Client: What are we starting from?

Consultant: The target is a putative acetyltransferase from Pseudescherichia vulneris: MELHSERLILRKVKRSDLNDLFRIYGDPATNRFNPAGPHPDIIHSRTVLDGWLEHWQTQGFGNWAVSRADRPDEIVGFGGIRIVQYDTLTINNLGYRLAVAAWGQGYATEFASTALHYGFDALKLDEVSAMVRKNHTASQKVLSKCGLEFVREVHDVKDAPPSLLYTLKRSRYRSKDR

The starting design is a 74-residue helical minibinder: MDEELDDPDLSPYLREFVRVLLDNYDEVRAEGGDPGSFFRNLDWMVEGGYRRNPEKRAMARKVREYLERREARR

Predicted complex (target, then binder):
């Protein structure tokens, strides 16, 4: 199964995506605002990918491998909606990471809009949320452009400043789709 | 298939590192894919991603050379 936007193709992640995952998530440049830092090695990336594959198998949705429609064999990022628990909070978390070469072209907003549309219309999710660092202004803008609104701070990483929780309810999404 | 890469002095970590790379190559080939993107990612590991880790960089280079020879025989 694939999702299409104007310029992107989203397909389910596969085990064969491991090297592309490590290339993108192991690059310090793509982890500038991530308090956990880049993936230290490909073994770590395999553990992460196995978790994404398991999420698809158990939940029926998850992370996509993202490519440009004009270069479908070249992965430029990963992302999607996954169930995540932070302390007592359980959310449908929207997350993504794009290769540096893909930045500055509106792809993050285009991806996020596509993933939200799928989550609300196909999956019938009631609410989608995202966690973003206070100093990551670009990501905050992407979330706002997609209609997510700030809710509160969440202490999601030990000894780090809190993250900002953004949320969009399906009722708000449908009213904007007039 | 991995006899050339089976060095008895490899740490358990580096053995796993090699195994993960070989398994991923096999996954790419089993899906009927061209391994070109796989080799480009190995080049990234050798040229940049592991530039501060000489053991991993050297091993990634050995795996790349092994798989190149294996592809040339297909």
């Amino acid at each position: 199964m694939e999702l299409h936007s104007e310029r992107l193709i989203l397909r389910k992640v596969k085990r064969s995506d491991l090297n592309d995952l490590f290339r993108i998530y192991g690059d310090p440049a793509t982890n500038r605002f991530n308090p956990a830092g880049p993936h230290p090695d490909i073994i770590h990336s395999r553990t992460v990918l196995d978790g994404w594959l398991e999420h698809w198998q158990t939940q029926g949705f998850g992370n996509w491998a993202v490519s440009r429609a004009d270069r479908p064999d070249e992965i430029v990022g990963f992302g999607g909606i996954r169930i995540v628990q932070y302390d007592t909070l359980t959310i449908n978390n929207l997350g993504y990471r794009l290769a540096v070469a893909a930045w500055g072209q509106g792809y993050a907003t285009e991806f996020a809009s596509t993933a939200l549309h799928y989550g609300f219309d196909a999956l019938k999710l009631d609410e989608v949320s995202a966690m973003v660092r206070k100093n990551h202004t670009a990501s905050q803008k992407v979330l706002s452009k997609c209609g997510l609104e700030f809710v509160r701070e969440v202490h999601d990483v030990k000894d780090a400043p809190p993250s900002l929780l953004y949320t969009l309810k399906r009722s708000r999404y449908r009213s904007k789709d007039r | 298939m991995d006899e050339e890469l089976d060095d008895p002095d490899l740490s358990p970590y580096l053995r796993e590192f090699v195994r993960v790379l070989l398994d991923n190559y096999d996954e790419v080939r089993a899906e009927g894919g061209d391994p070109g993107s796989f080799f480009r990612n190995l080049d990234w590991m050798v040229e940049g991603g592991y530039r501060r880790n000489p053991e991993k960089r050297a091993m990634a280079r050995k795996v790349r050379e092994y798989l190149e020879r294996r592809e040339a025989r297909r």

Every structure and binding outcome here comes from prediction, with nothing measured at the bench.

Client: How does the binder sit?

Consultant: Its first helix lays Tyr13, Glu16, Phe17, Val20 and Leu21 against the target's Asp41, Ile42 and Ile43. Farther along, Glu27, Val28 and Glu31 meet the target's Lys14 to Ser16. On the second helix, Asn41 hydrogen-bonds to target Asp20 and Arg23, while Trp44, Met45 and Tyr50 gather around target Phe22. From the third, Lys56 forms a salt bridge with target Asp41.

Client: The first step makes N24T, E31D, F38H and N53D in the binder. Asn24 and Phe38 contact target Asn19, Glu31 binds target Lys14 and Ser16, and Asn53 has no steady partner. What is the expected outcome?

Consultant: Binding is likely improved, making this the current lead. The shorter Asp31 keeps both the salt bridge and the hydrogen bond, Thr24 only grazes the target, and His38 hydrogen-bonds to target Asn19. A polar ring may suit that amide better, though no mutation can be credited alone.

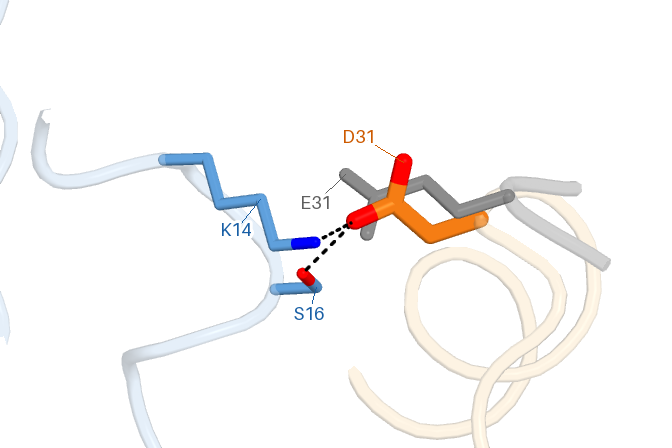
E31D beside target Lys14 and Ser16, with the old side chain gray, the new one orange and target residues blue. Throughout, dashed lines are the polar contacts of just the one model drawn; some don't hold up in repeat predictions, and the text doesn't count them.

Client: Arg19 lies near the target's like-charged Arg46, Leu21 rests on target Ile42, and Tyr50 on target Phe22 and Asp41. Do R19Q, L21P and Y50I undermine the current lead?

Consultant: Yes, severely in the prediction, so the lead stays. No reliable binding pose emerges. Proline probably disrupts the first helix, and isoleucine lacks tyrosine's ring and hydroxyl.

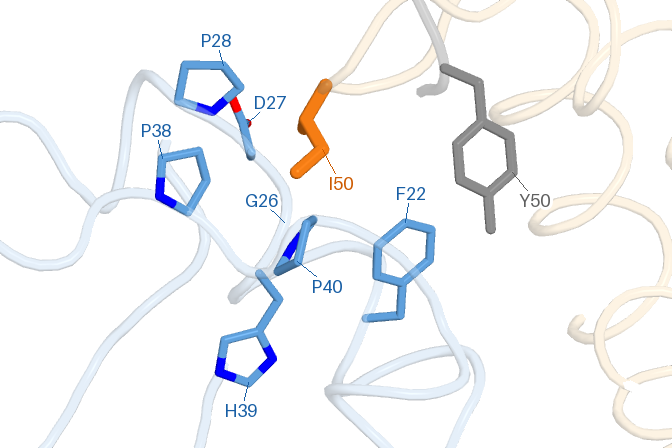
Y50I, overlaid on the earlier design's pose, near target Phe22, His39 and Pro40.

Client: Is the binder improved by R19Y, L21Y and E27S? Arg19 and Leu21 sit as before, and Glu27 lies against target Arg15 and Ser16.

Consultant: It appears not; predicted binding worsens sharply, and the variant is set aside. With no trustworthy pose, I can only suggest that tyrosine crowds Leu21's space, or that serine gives up a useful acid near target Arg15.

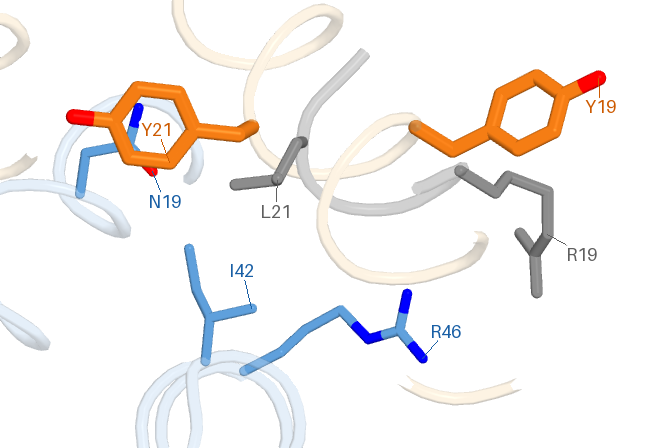
L21Y and R19Y with target Asn19, Ile42 and Arg46.

Client: R19I and E27Y change two of those positions again, and W44Q replaces a ring lying on target Phe22 and Arg23. Does this variant gain or lose affinity?

Consultant: It is predicted to lose a great deal, and the lead stands. Its placement is uncertain. Glutamine cannot supply tryptophan's broad surface, a plausible cost, and the acid at 27 is gone again.

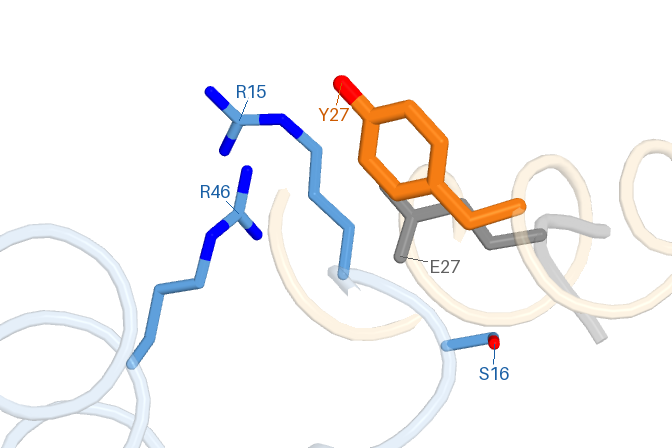
E27Y with target Arg15, Ser16 and Arg46.

Client: I'm tempted to drop G32E, P35M and S37T, since none of the old residues steadily touches the target. Would I miss a better binder?

Consultant: Yes, it is predicted to bind better and becomes the current lead. Thr37 brushes target Asp20 and Asp73, Asn41 now packs against target Asp20, and Trp44 reaches target Asp27, although binder Asp34 comes near the like-charged target Asp73. Replacing glycine and proline may help settle the start of the second helix.

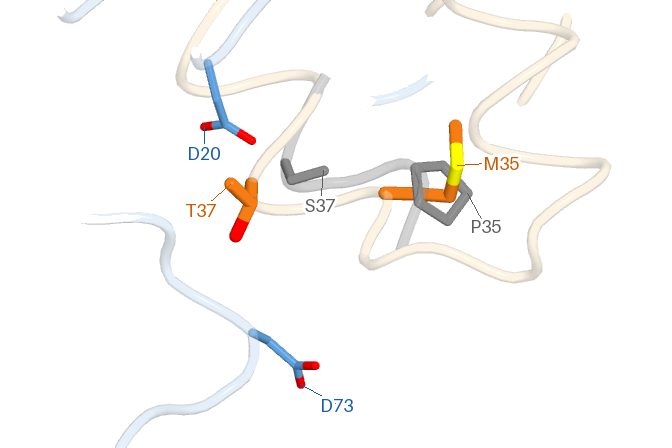
S37T and P35M with target Asp20 and Asp73.

Client: What is expected from Y13E with R70K? Tyr13 hydrogen-bonds to target Asp41 and leans on target Ile43, while Arg70 makes no lasting contact.

Consultant: Binding is likely improved, and both carry forward. Yet Glu13 only skims target Ile43, Lys70 has no partner, and packing is lost between Leu21 and target Ile42 and between Lys56 and target Asp41. The contacts don't explain the gain.

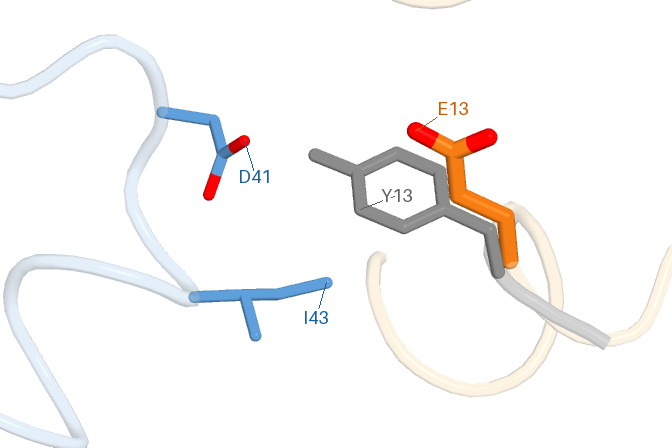
Y13E beside target Asp41 and Ile43.

Client: Do E16D, L42F and Y50F undermine the current lead? Glu16 touches target Ile43 and pairs with target Arg46, and Leu42 grazes target Asn19. Tyr50 packs on target Phe22 and Asp41 and hydrogen-bonds to the backbone of target Ile42.

Consultant: Yes, predicted binding falls steeply, so none is kept. Asp16 holds the salt bridge but loses target Ile43, and Phe42 still only grazes. Phe50 retains just target Phe22, having no hydroxyl for the backbone bond. Both the shortened reach and the missing bond may matter.

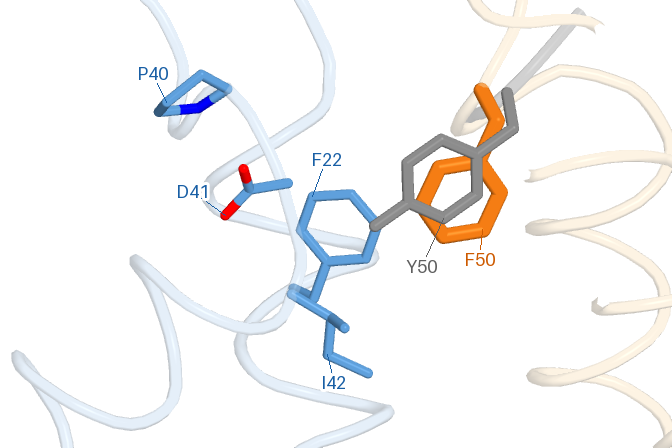
Y50F with target Phe22, Pro40, Asp41 and Ile42.

Client: Is the binder improved by T24G and N41K? Thr24 lightly touches target Ser16, Leu18 and Asn19, and Asn41 hydrogen-bonds to target Asp20 and Arg23.

Consultant: It appears not; modelled binding is far weaker, with no dependable pose, and the lead holds. Asparagine both donates and accepts hydrogen bonds, whereas lysine only donates and would bring positive charge toward target Arg23. Glycine may also loosen the first helix.

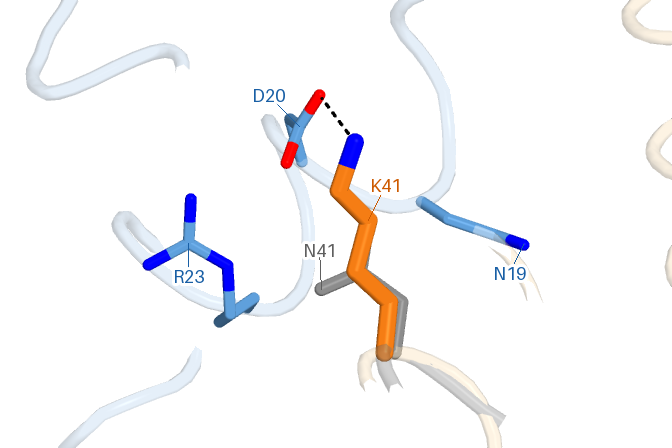
N41K with target Asn19, Asp20 and Arg23.

Client: Neither Asp9, in a loop, nor Gly49, in the second helix, has a steady target contact. Do D9R and G49A gain or lose affinity?

Consultant: They gain predicted affinity, giving a new current lead. Arg9 makes no stable contact, but Ala49 packs against target Phe22. Its methyl plausibly fills a small gap and steadies the helix, though the pair is only assessed together.

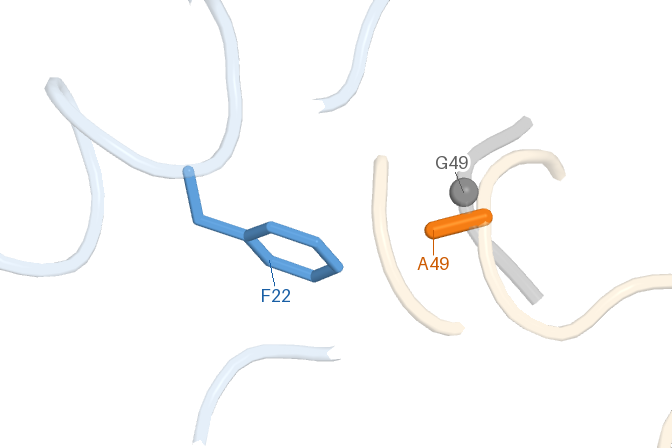
G49A beside target Phe22.

Client: I'm tempted to skip V28N, H38Y, L42V and M45V. Val28 rests on target Ser16, His38 and Leu42 brush target Asn19, and Met45 spans target Asn19, Phe22 and Ile42. Would I miss a better binder?

Consultant: No, leave them out; predicted binding declines. Val45 reaches only target Phe22, Asn28 hardly touches target Ser16, and Asp31 loses its salt bridge. Thr24 packs more closely and Glu27 pairs with target Arg15, apparently without compensating. Methionine's length probably helps it span this patch.

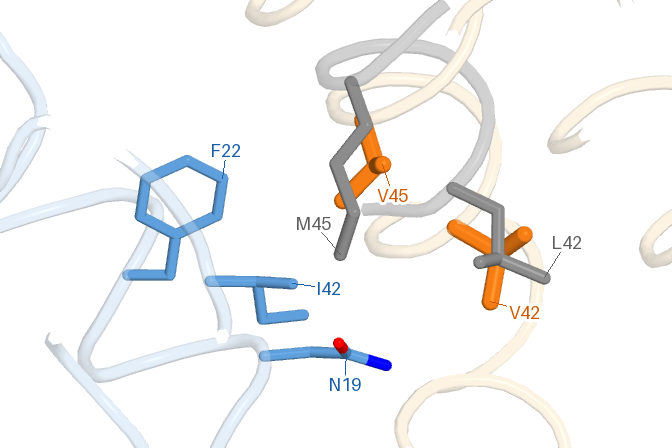
M45V and L42V with target Asn19, Phe22 and Ile42.

Client: What is the outlook for E13S, V20I and L42I? Glu13 skims target Ile43, Val20 sits on target Ile42, and Leu42 still grazes target Asn19.

Consultant: Binding is likely impaired, so the lead is unchanged. Ile20 touches more, reaching target Ile42, Ile43 and Arg46, but Ser13 loses contact and Asp31 stops packing on target Ser16. The cause is unclear; broader contact at one position need not improve the whole.

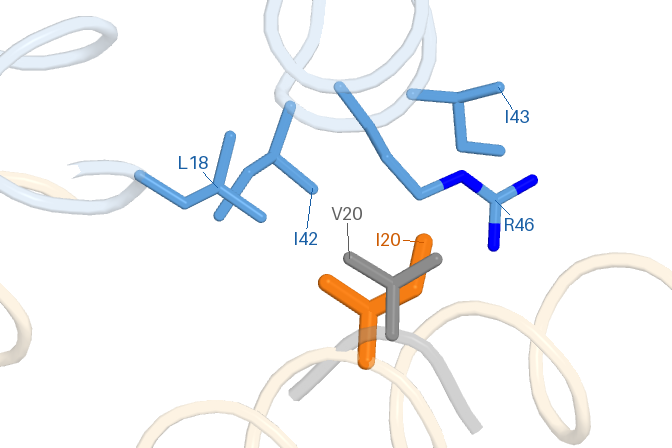
V20I with target Leu18, Ile42, Ile43 and Arg46.

Client: Do H38F, Y50F, Y66L and A72R undermine the current lead? His38 brushes target Asn19, Tyr50 has its backbone hydrogen bond, and Tyr66 and Ala72 have no steady partners.

Consultant: Yes, binding is predicted to weaken, and they are discarded. Phe50 keeps its packing on target Phe22 and Asp41 but cannot make the hydrogen bond, and Asp31 again loses packing on target Ser16. Both variants containing Y50F fare worse, which implicates the hydroxyl without isolating it.

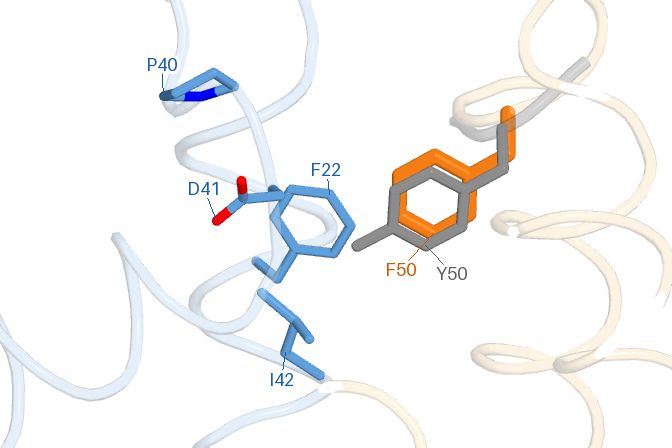
Y50F among target Phe22, Pro40, Asp41 and Ile42.

Client: Is the binder improved by L42Q and A49V? Leu42 lightly meets target Asn19, and Ala49 lies against target Phe22.

Consultant: It appears not; computed binding drops heavily, no convincing pose remains, and we keep the lead. Branched valine may be too large beside target Phe22. However, every variant replacing Leu42 has also fared worse, so that leucine may support the binder's fold.

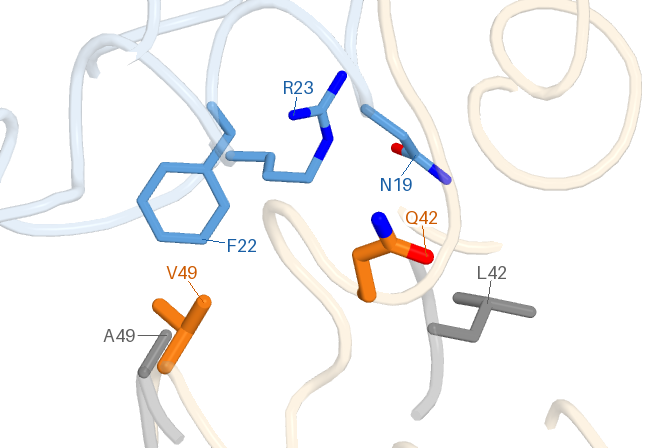
L42Q and A49V, overlaid on the earlier design's pose, with target Asn19, Phe22 and Arg23.

Client: Glu16 packs against target Ile43, and Phe17 against target Ile42. Do E16L and F17V gain or lose affinity?

Consultant: They lose predicted affinity and are not retained. Both new side chains touch target Ile43, so position 17 no longer covers target Ile42. Met45 also loses target Asn19, while Asn41 adds packing on target Arg23. Valine may be too small to replace the ring, and leucine removes an acid near target Arg46.

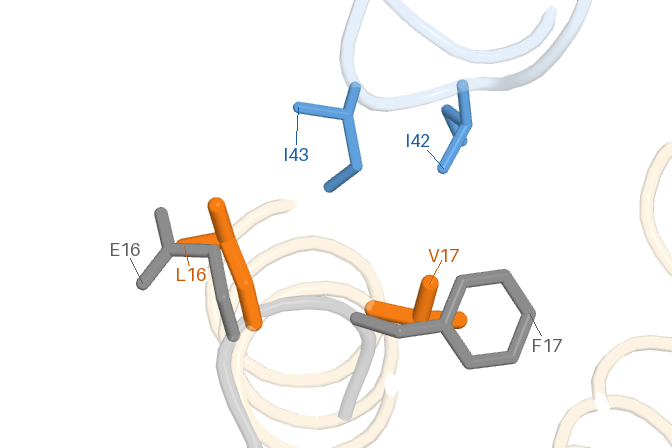
F17V and E16L with target Ile42 and Ile43.

Client: I'm tempted to drop E16Q with K56N. Glu16 rests on target Ile43, and Lys56 forms a salt bridge with target Asp41. Would I miss a better binder?

Consultant: No, drop it; predicted binding is much poorer, and the lead remains. There is no credible pose to inspect, but both mutations remove a charge, so weaker attraction to the target is a reasonable guess.

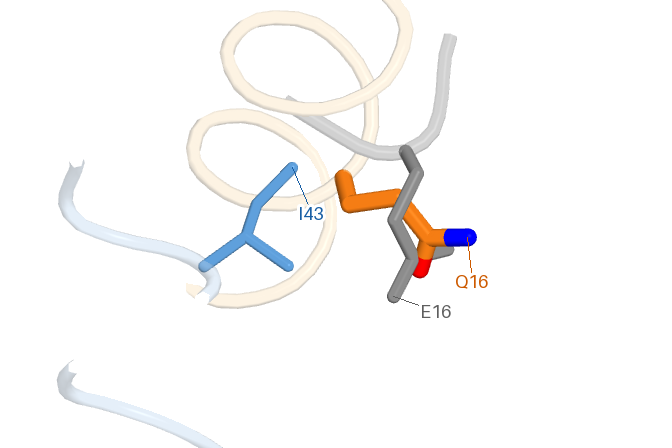
E16Q, overlaid on the earlier design's pose, beside target Ile43.

Client: What is expected from R19E, G48R and A60V? None of the old residues holds a steady target contact in the current lead.

Consultant: Binding is likely improved, and all three are adopted. The new residues make no lasting contacts either, so any explanation is indirect. Glu19 may be more comfortable near target Arg46 than arginine, and replacing Gly48 may firm up the second helix.

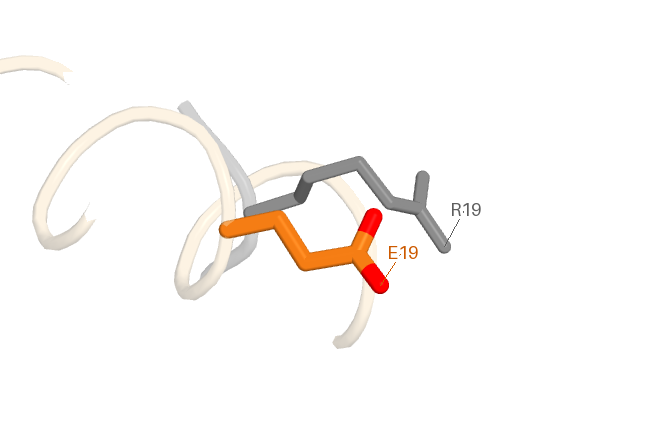
R19E, with no target residue close enough to be drawn.

Client: Which design is best overall?

Consultant: That one, with a confidently modelled interface and far better predicted binding than the start: MDEELDDPRLSPELREFVEVLLDTYDEVRADEGDMGTHFRNLDWMVERAYRRDPEKRAMVRKVREYLERKEARR

It carries D9R, Y13E, R19E, N24T, E31D, G32E, P35M, S37T, F38H, G48R, G49A, N53D, A60V and R70K.

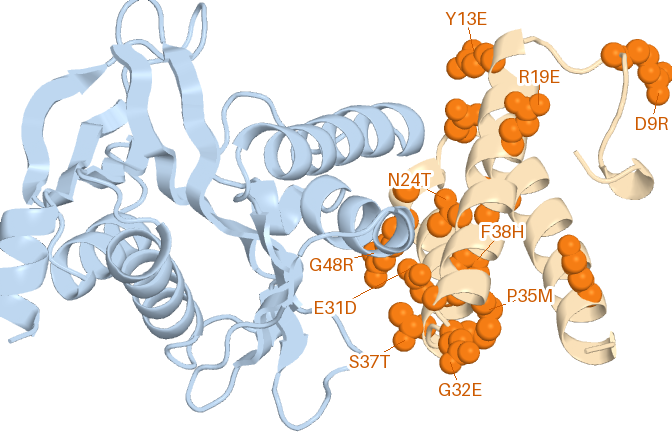
The final complex, with the target pale blue, the binder pale orange and side chains that differ from the start as orange spheres.

Client: So what does this target want from a binder?

Consultant: The predictions favor close packing around target Phe22, using a broad ring at binder position 44, a long flexible side chain at 45, a small alanine at 49 and a tyrosine at 50 whose hydroxyl reaches the backbone of target Ile42. Phe17, Val20 and the long acidic Glu16 cover target Ile42 and Ile43.

Among the polar contacts, they favor an amide at 41 for target Asp20 and Arg23, Glu27 and Val28 against target Arg15 and Ser16, and an acid at 31 for target Lys14. Helix-friendly replacements for Gly48 and Gly49 also accompany predicted gains.

They disfavor shrinking the main packing residues, enlarging Ala49, replacing Leu42, putting proline or glycine into the first helix, and neutralizing Glu16 and Lys56. Since mutations always come in groups here, each single-position preference remains an inference.